# Reading a nanobody interface with gluconokinase

An aspartate held between a binder's lysine and arginine marks this site on bacterial gluconokinase, the enzyme that phosphorylates gluconate. The binder is a nanobody. All structures and outcomes here are computed predictions, untested by experiment.

Target sequence: MIYIVMGVSGSGKSTVGDLLSKELSLPFYDADDFHFPESIEKMAKGIPLTDDDRNPWLSLLAINIAQWEAKGGAVLACSALKESYRDILRSTTENVVQFIYLKGTQALLATRLRSRSSHFMPESLLESQLSTLEPPEQAITVLLDNTLENIIFEILKEINQ

Starting nanobody: QWQLVESGGGLVQAGGSLRLSCTASGFTVSEHNNGWYRQTAGNEREWVAFILKGDGTLYADSVKGRFTISRDNAKNTVYLQMNSLKPEDTAVYYCATARRLSSSYIYYWGQGTPVTVSS

Numbering runs sequentially along each chain, without an antibody scheme. That aspartate is target Asp33, paired with binder Lys53 in CDR2 and Arg100 in CDR3. Each trial is compared with the parent sequence, the best design so far.

## 1. p.Asn33Tyr/p.Lys53Asn

Q: Should p.Asn33Tyr/p.Lys53Asn bind worse than the parent sequence?

A: Yes, it is predicted to bind far worse. In the parent, CDR1's Asn33 grazes target Asp33 and Ile40, while Lys53 makes its salt bridge. The variant cannot be placed reliably on the target. Lost charge or added bulk could be responsible, but the trial cannot separate them.

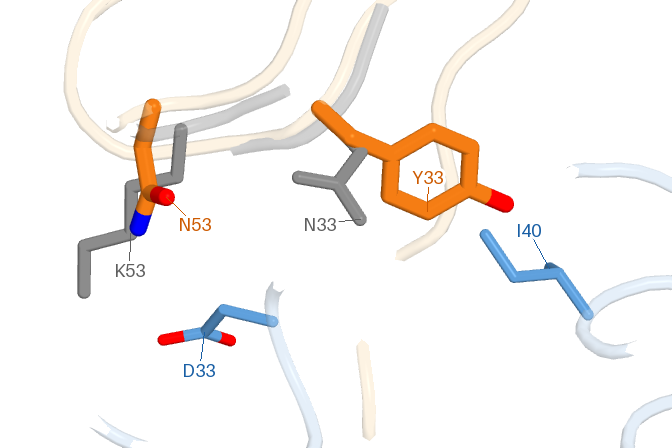
p.Asn33Tyr/p.Lys53Asn laid onto the parent's pose, with old side chains gray, new ones orange, and target Asp33 and Ile40 blue. In every panel, a dashed line is a polar contact in that particular model; a bond that most other predictions lack is treated as absent in the text.

## 2. p.Gly54Val

Q: Does p.Gly54Val do anything to binding at all?

A: Not really, it is predicted to be neutral. In CDR2, valine packs against target Phe34, which glycine only brushes, but binder Lys53 stops packing against target Asp33. The effects may cancel, and the parent sequence stays.

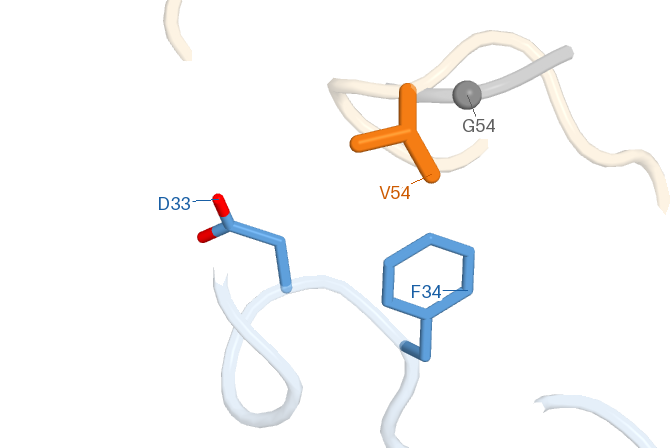
p.Gly54Val with target Asp33 and Phe34.

## 3. p.Gly56Ile

Q: Is p.Gly56Ile an improvement over the parent sequence?

A: Yes, a large predicted improvement. Gly56 in CDR2 has no stable contact, whereas isoleucine rests against target Phe34. Covering that aromatic ring with a hydrophobic side chain plausibly explains the gain. Elsewhere, binder Tyr37 gains packing with target Glu41, and binder Phe50 loses it with target Ile40. Ile56 is carried forward.

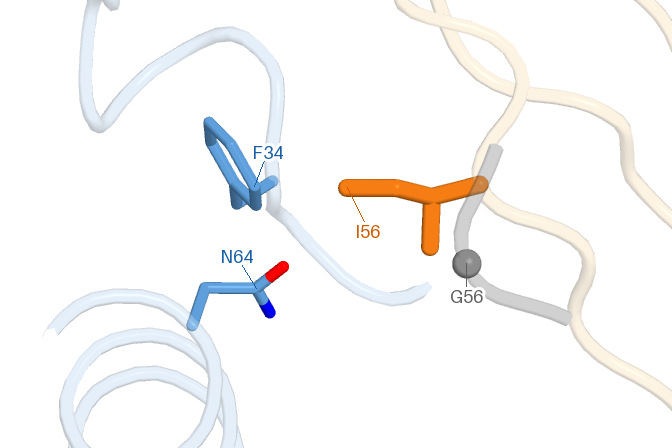
p.Gly56Ile with target Phe34 and Asn64.

## 4. p.Leu58Phe

Q: Should we expect p.Leu58Phe to bind worse than the parent sequence?

A: No, it is expected to bind better. Leucine at this CDR2 position meets target Phe36, while phenylalanine also reaches Pro37 and Leu60. The broader ring probably covers this nonpolar patch more fully, although binder Lys53 loses packing with target Asp33. Phe58 joins the parent sequence.

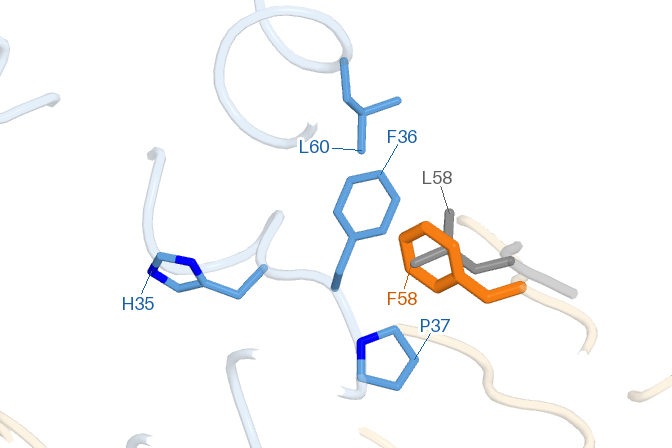
p.Leu58Phe with target His35, Phe36, Pro37 and Leu60.

## 5. p.Gly54Val/p.Tyr105Phe

Q: Does p.Gly54Val/p.Tyr105Phe affect binding at all?

A: Yes, it strengthens predicted binding. Val54 lies against target Asp33 and Phe34, where glycine has no lasting contact. In CDR3, Phe105 gives up tyrosine's hydrogen bond to the target Asp32 backbone, keeps its packing with Ile40, Met43 and Ala44, and adds His35. Contact with target Leu60 passes from binder Phe58 to Ile56. This trial alone cannot credit either substitution, and both are kept.

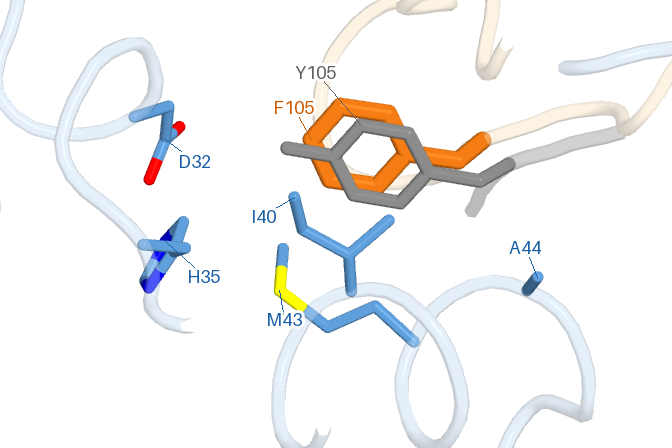
p.Tyr105Phe with target Asp32, His35, Ile40, Met43 and Ala44.

## 6. p.Ser103Val

Q: Does p.Ser103Val improve on the parent sequence?

A: No, it is predicted to be on par. Ser103 in CDR3 skims target Ser9, Met43 and Met121, while valine packs against Met121 and Leu125. The added hydrophobic contact brings no evident benefit, so serine stays.

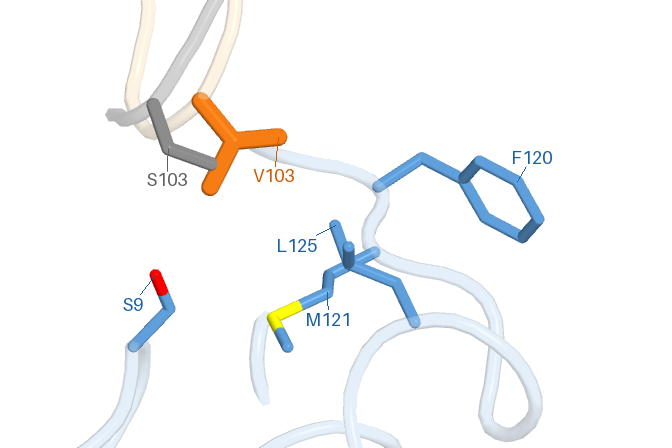
p.Ser103Val with target Ser9, Phe120, Met121 and Leu125.

## 7. p.Phe50Ile/p.Ser103His

Q: Should p.Phe50Ile/p.Ser103His bind worse than the parent sequence?

A: No, its modelled binding is about the same. In CDR2, the smaller Ile50 keeps target Pro37 but loses Ile40. His103 turns serine's faint contacts into packing with target Met121 and a hydrogen bond to the Phe120 backbone. Binder Tyr37 loses packing with target Glu41, and binder Arg100 loses its salt bridge to target Asp32. Gains may offset losses, and neither substitution is kept.

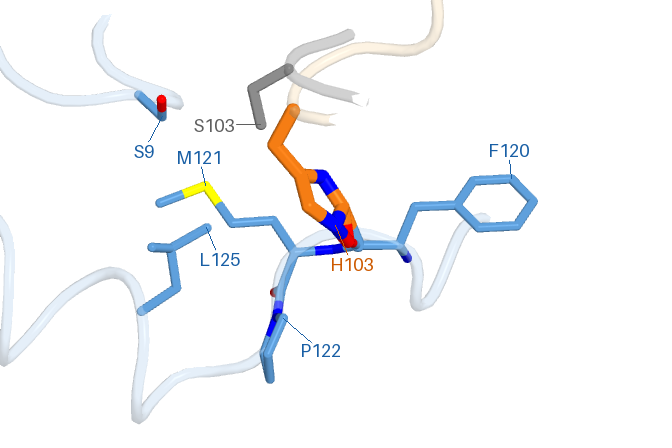
p.Ser103His with target Ser9, Phe120, Met121, Pro122 and Leu125.

## 8. p.Tyr107Phe

Q: Does p.Tyr107Phe make any difference to binding?

A: Not really, the prediction is neutral. Either ring at this CDR3 position lies against Ile40, Glu41 and Ala44 on a target helix, suggesting that the hydroxyl contributes little. Tyrosine stays.

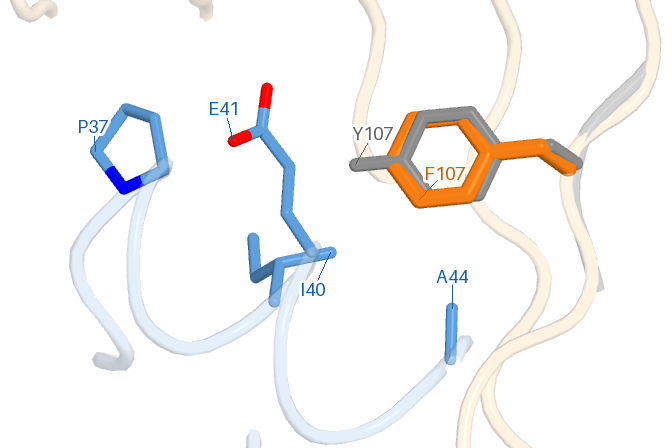
p.Tyr107Phe with target Pro37, Ile40, Glu41 and Ala44.

## 9. p.Ser104Gly

Q: Is p.Ser104Gly an improvement over the parent sequence?

A: No, computed binding is on par. Ser104 in CDR3 hydrogen-bonds to the backbone of target Met43, which glycine hardly reaches. That bond appears dispensable, perhaps because water can replace it. Serine is retained.

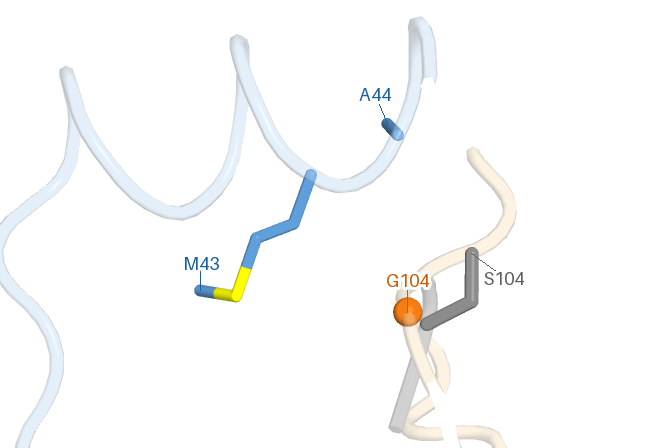
p.Ser104Gly with target Met43 and Ala44.

## 10. p.Ser102Asp

Q: Would p.Ser102Asp be expected to bind worse than the parent sequence?

A: No, it is predicted to bind about as well. Ser102 in CDR3 only brushes target Asp32 and Arg116, whereas aspartate forms a salt bridge with Arg116. The cost of stripping water from the charges, or of approaching the target's acidic cluster, may cancel the benefit. The substitution is set aside.

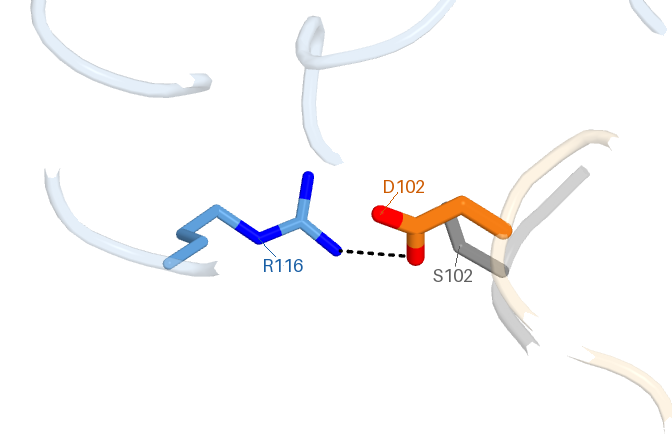
p.Ser102Asp with target Arg116.

## 11. p.Asn33Leu

Q: Does p.Asn33Leu do anything to binding?

A: Yes, it weakens predicted binding. Binder Asn33 by now packs against target Ile40, and so does leucine. The differences lie elsewhere: binder Val54 and Ile56 lose target Asp33 and Leu60 respectively, while binder Lys53 and Ser102 gain packing with target Asp33 and His119. Leucine may nudge the neighbouring loops, though the contacts do not settle the cause. Asparagine stays.

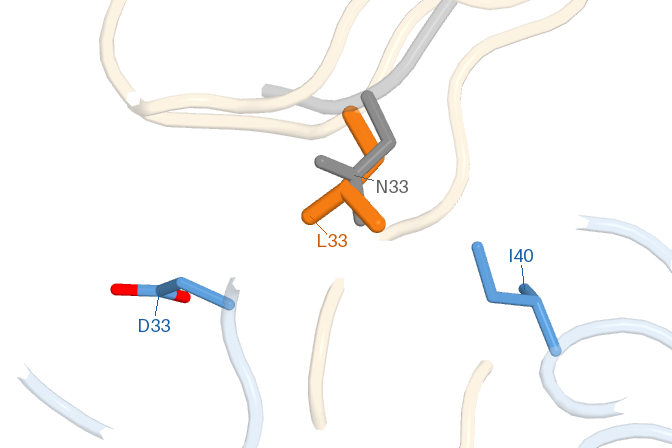
p.Asn33Leu with target Asp33 and Ile40.

## 12. p.Leu101Ile/p.Phe105Tyr

Q: Is p.Leu101Ile/p.Phe105Tyr better than the parent sequence?

A: No, the prediction puts it on par. In CDR3, Ile101 reaches target His119, whereas leucine has no consistent partner. Tyr105 regains its hydrogen bond to the target Asp32 backbone but loses His35, and binder Phe50 loses target Ile40. Neither substitution is carried forward.

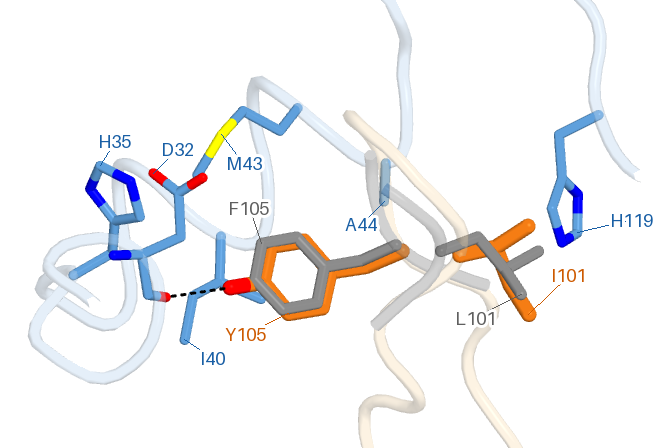
p.Leu101Ile/p.Phe105Tyr with target Asp32, His35, Ile40, Met43, Ala44 and His119.

## 13. p.Phe105Tyr

Q: Should p.Phe105Tyr alone bind worse than the parent sequence?

A: No, its predicted binding is about the same. Tyrosine again trades target His35 for the Asp32 backbone bond, and binder Phe50 again loses target Ile40. Phenylalanine stays.

This neutral reversal points to Val54 as the likelier source of the gain in trial 5. Since valine is neutral in trial 2, its value may depend on having Ile56 and Phe58 nearby.

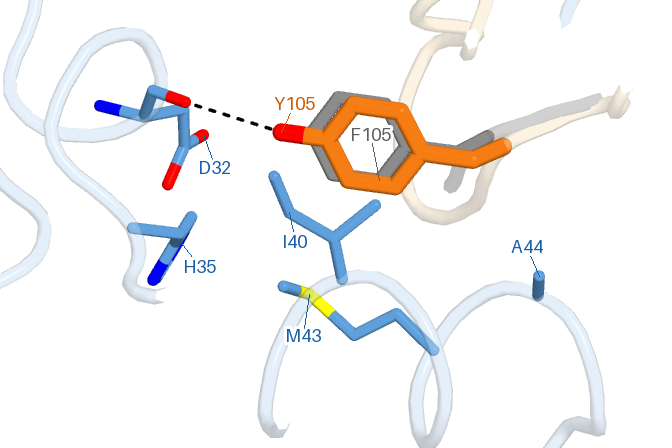
p.Phe105Tyr with target Asp32, His35, Ile40, Met43 and Ala44.

## 14. p.Tyr107Met

Q: Does p.Tyr107Met change binding at all?

A: Not really, it is modelled as neutral. Methionine keeps target Ala44 but loses Ile40 and Glu41, and binder Ser104 loses its hydrogen bond to target Met43. The contacts do not explain why these losses are tolerated. The parent sequence stands.

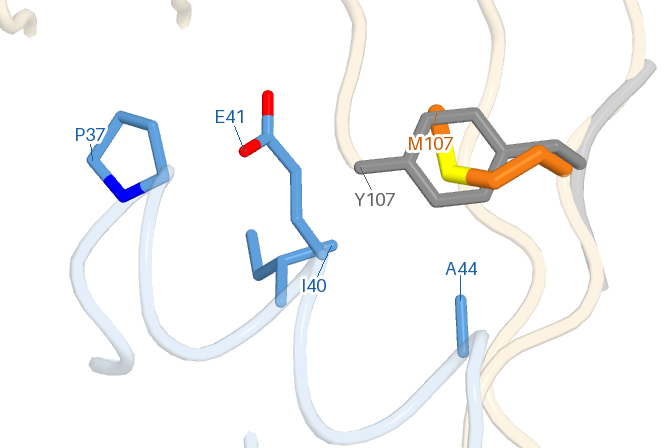
p.Tyr107Met with target Pro37, Ile40, Glu41 and Ala44.

## 15. p.Ser104Thr

Q: Is p.Ser104Thr an improvement over the parent sequence?

A: No, it is predicted to be on par. Like serine, threonine hydrogen-bonds to the target Met43 backbone, and its extra methyl group finds no new partner. Serine stays.

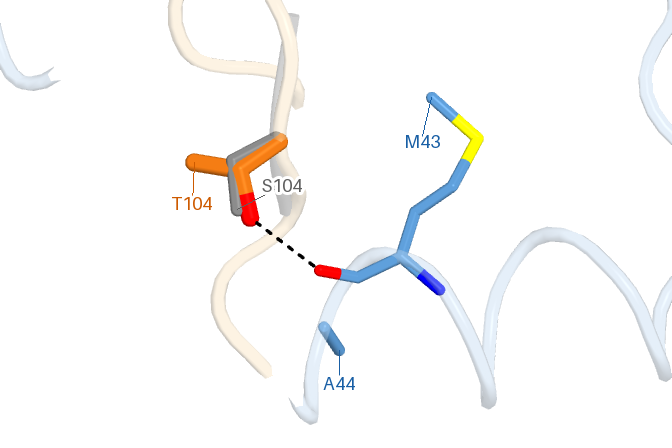
p.Ser104Thr with target Met43 and Ala44.

## What the target wants from a binder

The best design comes from trial 5 and carries p.Gly54Val/p.Gly56Ile/p.Leu58Phe/p.Tyr105Phe. It is predicted to bind far better than the starting nanobody, with a confidently modelled interface.

Final nanobody: QWQLVESGGGLVQAGGSLRLSCTASGFTVSEHNNGWYRQTAGNEREWVAFILKVDITFYADSVKGRFTISRDNAKNTVYLQMNSLKPEDTAVYYCATARRLSSSFIYYWGQGTPVTVSS

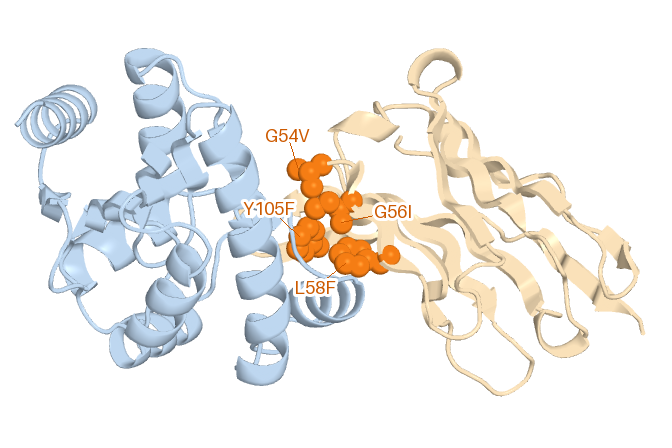
The final complex, with the target pale blue, the binder pale orange and side chains that differ from the start as orange spheres.

Above all, the predictions favor hydrophobic CDR2 side chains over target Phe34, Phe36, Pro37 and Leu60: isoleucine at binder position 56, phenylalanine at 58 and, in their company, probably valine at 54.

Around this patch, the favored design keeps positive Lys53 and Arg100 facing the target's acidic cluster of Asp30, Asp32 and Asp33. Its framework Tyr37 and Trp47 meet the target helix bearing Pro37, Glu38 and Glu41. None of these binder residues is tested alone. Binder position 105 accepts either phenylalanine or tyrosine against target Ile40, Met43 and Ala44.

The substitutions tried at binder positions 101 to 104 and 107 leave predicted binding about level, even when they add packing, a hydrogen bond or a salt bridge. The changes the predictions advise against are leucine in place of binder Asn33 and, most strongly, tyrosine there combined with asparagine in place of Lys53.